# Designing an antibody against a Polaromonas response regulator

The target is a response regulator from Polaromonas sp., possibly a single domain of it. The site spans helices and neighboring loops, mixing hydrophobic, polar and charged side chains.

Target sequence: MTDTATLNALLVEDHEDTRHVLVEAMETLTSFRFLGIVTDEASARQWLQSHEGAWSLAIIDLVLPDGSGLGVLKACRSRGPLQKVVVLTGYINSKILQHCLDLGADQIFDKSLDIENLVDYCKVHATYVGFMQDHGLVAGEQRT

Starting antibody Fv: VH: QVQLQQSGAELVRPGTSVKISCKASGYTFTDYFMGWVKQRPGHGLEWIGDIDPETGKLNYNEKFKGKATLTADTSSSTAYMQLSSLTSEDSAVYFCATYGLLDYYWGQGTTLTVSS VL: DIQMTQSSSSFSVSLGDRTTITCKASEDVRGTLAWFQQKPGNAPRLLISGATTRFTGVPSRFSGSGSGKDYTLSITSLQTEDVATYYCQQQYDTLDTFGGGTKLEIK

A model of the two together, with the target as the first chain:
């Protein structure tokens, strides 16, 4: 049975207020549910390793108290076509943002300006994943 | 404890080339950019360019295109800057620096003297 | 290219006083700005990143502020070891442009 009403996501974010706002917005306005919520690079890498193929969205903050969101992004690099990775950051540095795109980020959103755009992107992605699952289409290969 | 150890001082003749090395330790080399900065006596800091060791992507200050060539060797965690067609204007202290989001660490500097 | 201007090249301050060093960008750099301290014969060291974030080990008498095009480094209770040249650097675009530097001297 394909369940298009609930889709799994990972949130990597160390600030409690930001986590709370994102979880509330995403679970109210989209069909995503955060199966994982972690606060540093090591925890994120471990979660990704134990949940291969089990998620359709990862939201990554670049600035983390231990490690780096860039390292998390590298860990997501080999994934399926139904798995989207987005960066949500308050740190704007065009060189770093281009580096995120080069490492395979699907979208980059500014925490201070783009929360509505993030939610809209996630709604579109949730609809697409639900459509693909309802029609029995195979998720892409998850290889490195 | 991030450390950047640069190669020693160089005394070279005009028209030649030099290659300065910067060996990194204490962090994951491919997670940070490696940049290079020029400082002539009595002058400020001048950013030359950087390299992303993960992808090999380069960013150059236009002033240094054709003068500086940046490379990185991930197996030895060492970055290099080659300066070509040297003139007296290239005499300076050259720093490597590694940086990511909010972190920025410097090497000790390499003095280059170009003397006729 | 984004130009970074530090209007004062040098000035003298008494020990224990508060002082400020300013840095102006030719374009909005959205707080993507760092402050560095350099003493003669040494490499620079990072003081402040992201306009306001003090780097680990930097004394609390150093603070950064500003937004848009205008940024300030504040040093309170000036100490003898604070005699140095201070540089701002924008990190907003692919070119990491430094200001011209401000040399701080003791009266």
């Amino acid at each position: 049975m394909t369940d298009t009403a609930t889709l799994n996501a990972l949130l990597v974010e160390d600030h409690e207020d930001t986590r709370h706002v994102l979880v509330e917005a995403m679970e109210t306005l989209t069909s995503f549910r955060f199966l994982g919520i972690v606060t540093d690079e090591a925890s994120a890498r471990q979660w990704l390793q134990s949940h291969e193929g089990a998620w359709s969205l990862a939201i990554i903050d670049l600035v983390l108290p231990d490690g780096s969101g860039l390292g998390v992004l590298k860990a997501c690099r080999s994934r399926g076509p139904l798995q989207k990775v987005v960066v949500l950051t308050g740190y704007i540095n065009s060189k770093i943002l281009q580096h995120c795109l080069d490492l395979g980020a699907d979208q980059i959103f500014d925490k201070s300006l783009d929360i509505e755009n993030l939610v809209d992107y996630c709604k579109v992605h949730a609809t697409y994943v639900g459509f693909m699952q309802d029609h029995g289409l195979v998720a892409g290969e998850q290889r490195t | 404890q991030v450390q950047l150890q640069q190669s020693g001082a160089e005394l070279v003749r005009p028209g030649t080339s030099v290659k300065i090395s910067c060996k990194a330790s204490g962090y994951t080399f491919t997670d940070y950019f490696m940049g290079w900065v020029k400082q002539r006596p009595g002058h400020g800091l001048e950013w030359i360019g950087d390299i992303d060791p993960e992808t090999g992507k380069l960013n150059y200050n236009e002033k240094f295109k054709g003068k500086a060539t940046l490379t990185a060797d991930t197996s030895s965690s060492t970055a290099y800057m080659q300066l070509s067609s040297l003139t007296s204007e290239d005499s300076a202290v050259y720093f490597c620096a590694t940086y990511g989001l909010l972190d920025y660490y410097w090497g000790q500097g390499t003095t280059l003297t170009v003397s006729s | 290219d984004i130009q970074m201007t530090q209007s004062s090249s040098s000035f003298s301050v008494s020990l224990g006083d508060r002082t400020t060093i300013t840095c102006k960008a030719s374009e909005d750099v959205r707080g993507t700005l760092a402050w560095f301290q350099q003493k003669p014969g040494n490499a620079p060291r990072l003081l402040i990143s992201g306009a306001t974030t003090r780097f680990t080990g930097v004394p609390s008498r150093f603070s950064g502020s500003g937004s848009g095009k205008d940024y300030t480094l504040s040093i309170t209770s000036l100490q003898t070891e604070d005699v140095a040249t201070y540089y701002c650097q924008q990190q907003y675009d692919t070119l990491d442009t430094f200001g011209g530097g401000t040399k701080l001297e003791i009266k």

All structures and binding effects described here are computed predictions, not measurements. Antibody residues are marked heavy or light; all others belong to the target. Numbering is sequential along each chain. Each step modifies the incumbent, the best design so far.

## Heavy CDR3 and the target loops

Step 1. What does heavy L101F do?

Result: The variant scores below the incumbent. The leucine packs against target L62, V63, Y91 and I96, with a backbone hydrogen bond to Y91. Phenylalanine yields no reliable model of the complex, so the cause is unclear. Leucine stays.

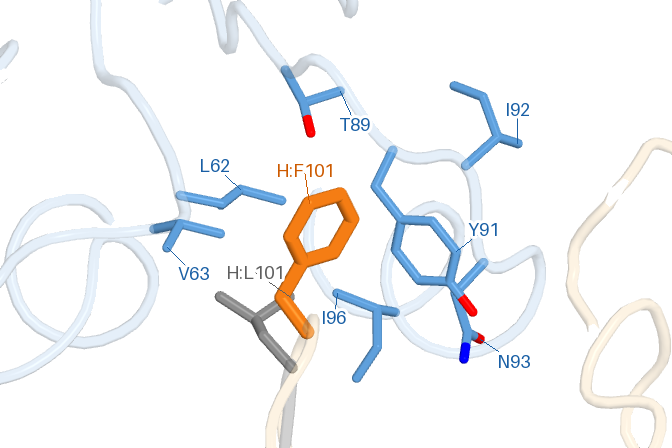
Heavy L101F near target L62, V63, Y91 and I96, with the old side chain gray, the new one orange and target residues blue. Only one of the repeated predictions is pictured each time, with dashes for its possible hydrogen bonds; the text goes by what most predictions agree on, which may be fewer bonds.

Step 2. How does heavy L101Y fare?

Result: It scores about level with the incumbent. Tyrosine trades packing on target I96 for T89 and hydrogen-bonds to T89 and the backbone of G90 and Y91. Its hydroxyl may explain why this ring is tolerated better than phenylalanine. Leucine again stays.

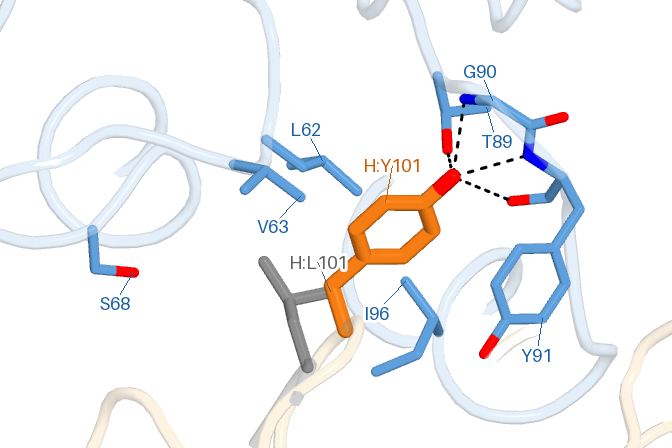
Heavy L101Y beside target T89, G90 and Y91.

## Charged and polar contacts

Step 3. What happens with heavy D50L, in CDR2?

Result: The variant is expected to be a weaker binder and is dropped. The aspartate forms a salt bridge with target K95, which leucine cannot do. That is a plausible cause, although the variant cannot be placed with confidence.

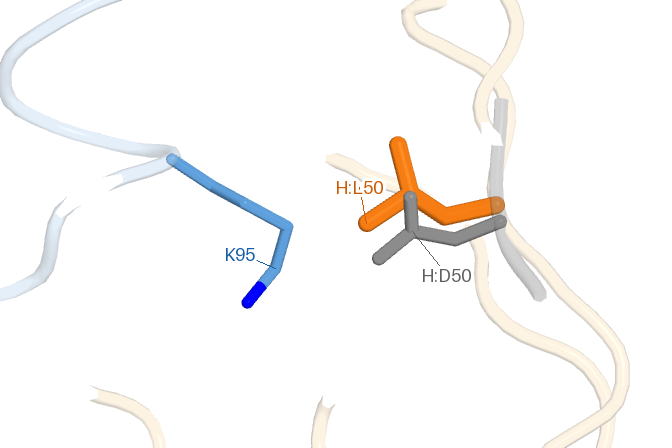
Heavy D50L beside target K95.

Step 4. What comes of heavy Y99F + light R30G + light D96G?

Result: The combination scores far below the incumbent and is discarded. Originally, heavy Y99 grazes target K95, while light R30 and light D96 form salt bridges with D110 and K95, respectively. The glycines remove those charges and may loosen the loops, but the new pose is uncertain and no single replacement can be blamed.

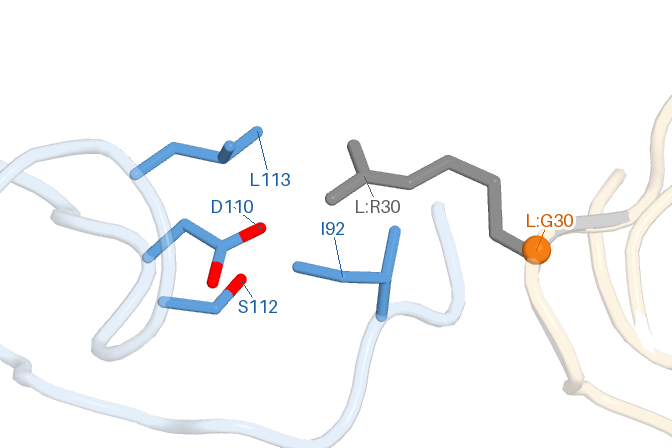
Light R30G, overlaid on the earlier design's pose, near target I92 and D110.

Step 5. What does heavy T55S do in CDR2?

Result: Predicted binding is essentially unchanged. Threonine has no lasting contact and serine only brushes target D102, suggesting that the methyl group matters little. Elsewhere, heavy D31 exchanges its K74 salt bridge for a backbone hydrogen bond to H99. Threonine remains.

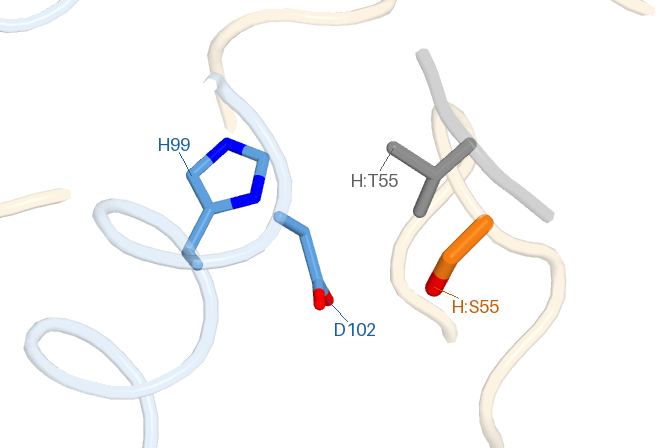
Heavy T55S near target H99 and D102.

Step 6. How does light Q91N, in CDR3, compare?

Result: It roughly ties with the incumbent and is not kept. The shorter amide loses the hydrogen bond to target Y91, while the backbone bond to N93 survives. Some contacts elsewhere also lapse, including heavy F33 against I96, at little apparent cost.

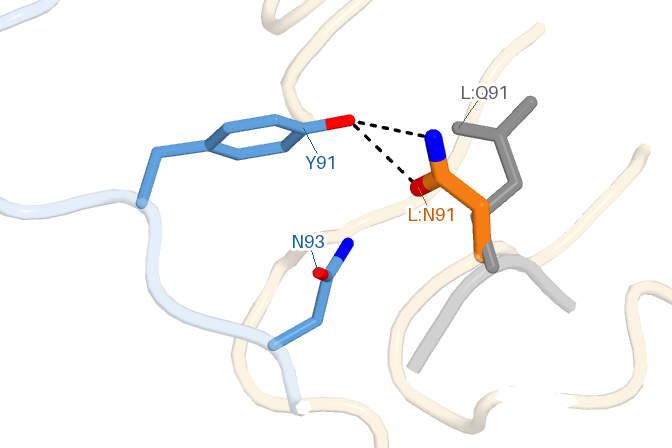
Light Q91N beside target Y91 and N93.

## The heavy chain and the helical face

Step 7. What follows from heavy E54Y + heavy L101V?

Result: The pair scores above the incumbent and replaces it. At heavy 54, in CDR2, salt bridges to target K74 and R77 give way to a hydrogen bond with R77 and packing against R77, D102 and L103. The smaller valine contacts L62 and L70, giving up V63, Y91 and I96. The tyrosine's broad ring may suit this helical surface, but neither replacement is tested alone.

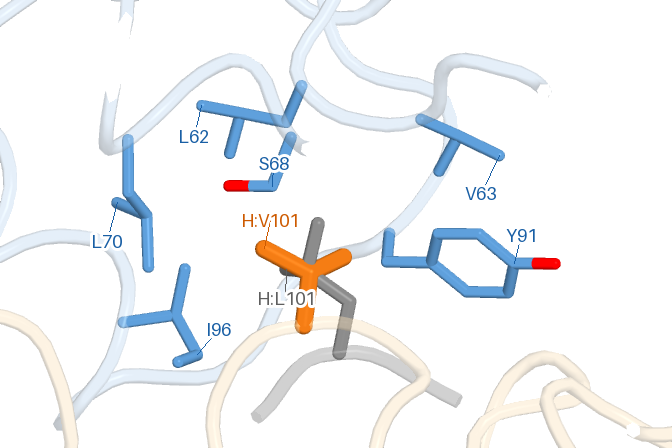
Heavy L101V among target L62, V63, L70, Y91 and I96.

Step 8. What is the effect of heavy G100F, in CDR3?

Result: This design is expected to be a stronger binder and becomes the incumbent. Glycine scarcely reaches target L70 and I96, whereas phenylalanine rests against L62, L70, I96 and H99, probably filling a vacant hydrophobic space. Neighboring heavy V101 shifts from L70 to I96.

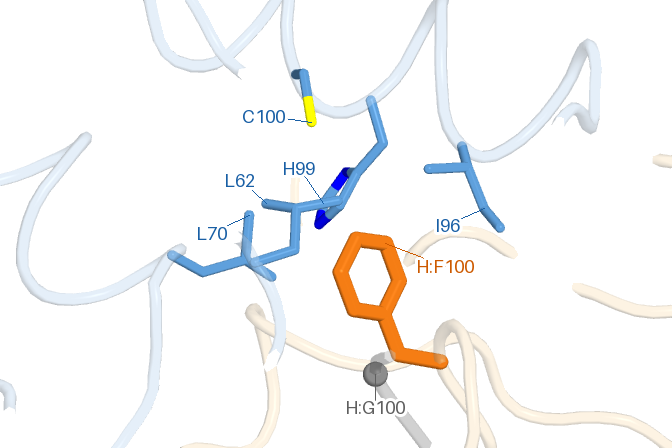
Heavy G100F among target L62, L70, I96 and H99.

Step 9. How does heavy D52L + heavy V101I + light T53I fare?

Result: It scores below the incumbent and is set aside. Heavy I101 adds packing on target L62 and V63, but the hydrogen bonds from heavy D52 to H99 and light T53 to Y91 disappear. These CDR2 losses may outweigh the extra packing, though the effects are not separated.

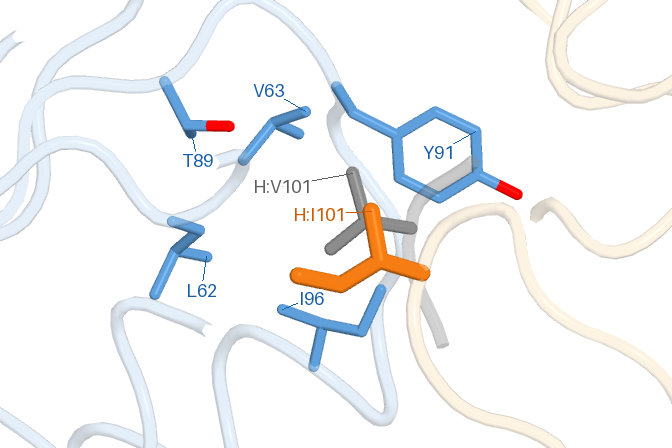
Heavy V101I near target L62, V63, Y91 and I96.

Step 10. What happens with heavy D31E + heavy F100Y?

Result: A weaker binder is expected, so the incumbent stands. In CDR1, heavy D31 packs against target L70, pairs with K74 and makes a backbone hydrogen bond to H99. The longer glutamate loses these contacts and lies near the like-charged E41. Heavy Y100 gains a hydrogen bond to the L62 backbone but stops packing on H99. Either replacement could be responsible.

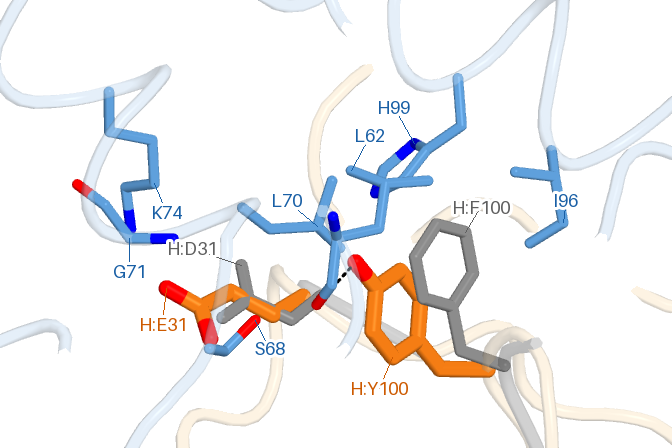
Heavy D31E + heavy F100Y near target L62, L70, K74 and H99.

## Along target Y91 to D102

Step 11. What comes of heavy T28P + light T94D + light D96S?

Result: The variant scores above the incumbent, and all three replacements carry forward. In CDR3, light D94 keeps the backbone hydrogen bond to target K95, adds packing there and hydrogen-bonds to S94. Light S96 gives up a K95 salt bridge, and heavy K57 loses its bridge to D102. Heavy 28, in CDR1, only skims K74 before and after. Aspartate often suits the start of a helix, where S94 sits, but its contribution is not isolated.

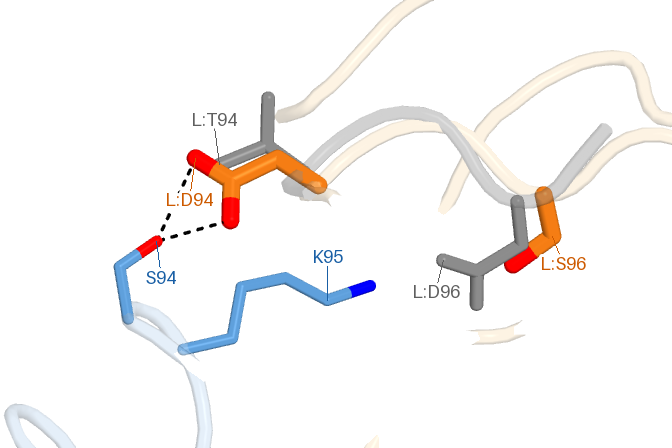
Light T94D + light D96S beside target S94 and K95.

Step 12. What does light T32Q do in CDR1?

Result: It is expected to give a stronger binder and is adopted. In the incumbent, threonine no longer has a consistent target contact. Glutamine packs against Y91 and hydrogen-bonds to N93 and the I92 backbone, probably because its longer side chain carries an amide within reach of this loop. Light Y92 also gains packing on N93.

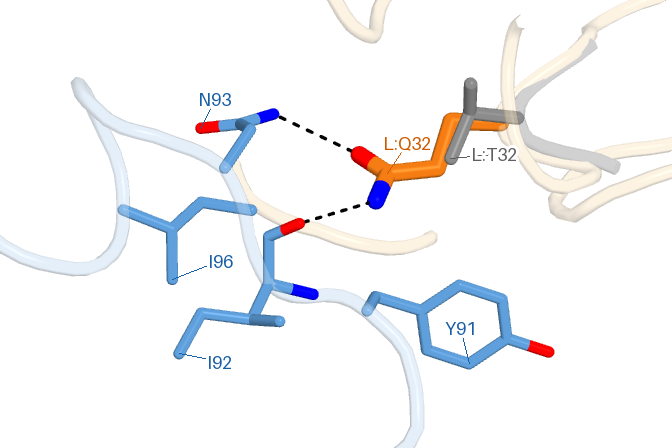
Light T32Q beside target Y91, I92 and N93.

Step 13. How does heavy D52L fare alone?

Result: It scores far below the incumbent and is rejected. Leucine still touches target H99 but cannot hydrogen-bond to it, and light Y92 loses its N93 packing. Removing a like charge near D102 and regaining the heavy K57 salt bridge do not compensate. This suggests that H99 favors a polar partner here, which may also bear on step 9.

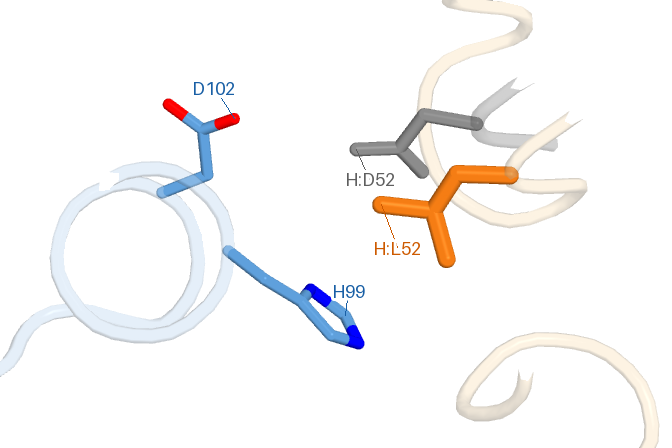
Heavy D52L near target H99 and D102.

Step 14. What is the effect of light Y92W, in CDR3?

Result: The variant scores about the same as the incumbent. Either ring lies against target N93, so the larger one seems to add nothing. Tyrosine stays.

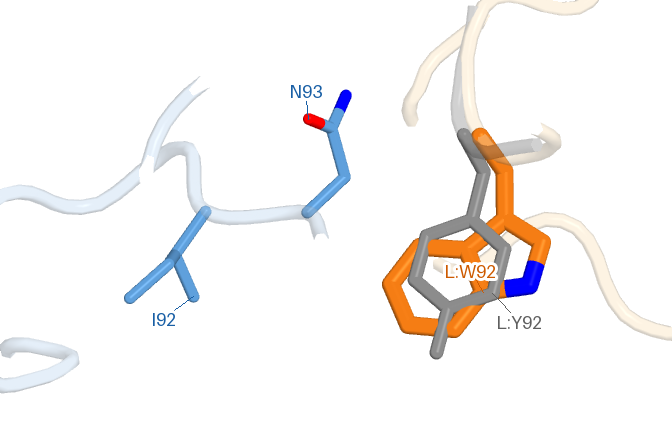
Light Y92W beside target I92 and N93.

## The whole interface

The best design comes from step 12 and scores far above the start. It carries heavy T28P + E54Y + G100F + L101V and light T32Q + T94D + D96S.

Final sequence: VH: QVQLQQSGAELVRPGTSVKISCKASGYPFTDYFMGWVKQRPGHGLEWIGDIDPYTGKLNYNEKFKGKATLTADTSSSTAYMQLSSLTSEDSAVYFCATYFVLDYYWGQGTTLTVSS VL: DIQMTQSSSSFSVSLGDRTTITCKASEDVRGQLAWFQQKPGNAPRLLISGATTRFTGVPSRFSGSGSGKDYTLSITSLQTEDVATYYCQQQYDDLSTFGGGTKLEIK

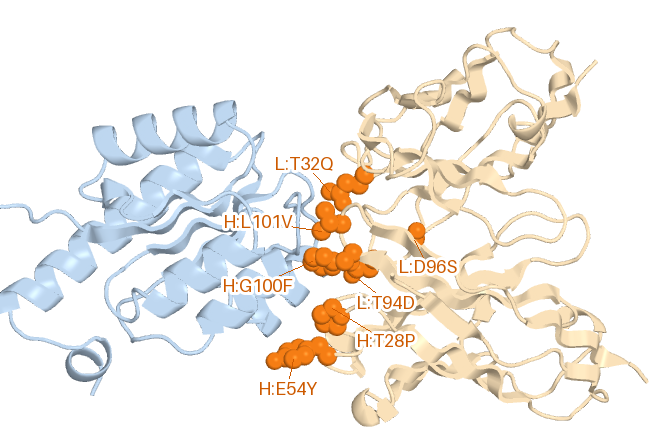
The final complex, with the target pale blue, the binder pale orange and side chains that differ from the start as orange spheres.

The predictions most clearly favor phenylalanine at heavy 100 against target L62, L70, I96 and H99, glutamine at light 32 reaching the Y91 to N93 loop, and aspartate at heavy 52 bonding to H99. They also favor keeping heavy D50 opposite K95 and, less certainly, heavy D31 opposite K74. Heavy F33, V101 and L102 supply further hydrophobic packing, although the evidence for heavy V101, like that for heavy Y54 and light D94, comes only from combinations.

The predictions argue against leucine at heavy 50 or 52, phenylalanine at heavy 101, and the combination placing glycines at light 30 and 96. Overall, they favor filling the hydrophobic patch while preserving polar partners around it.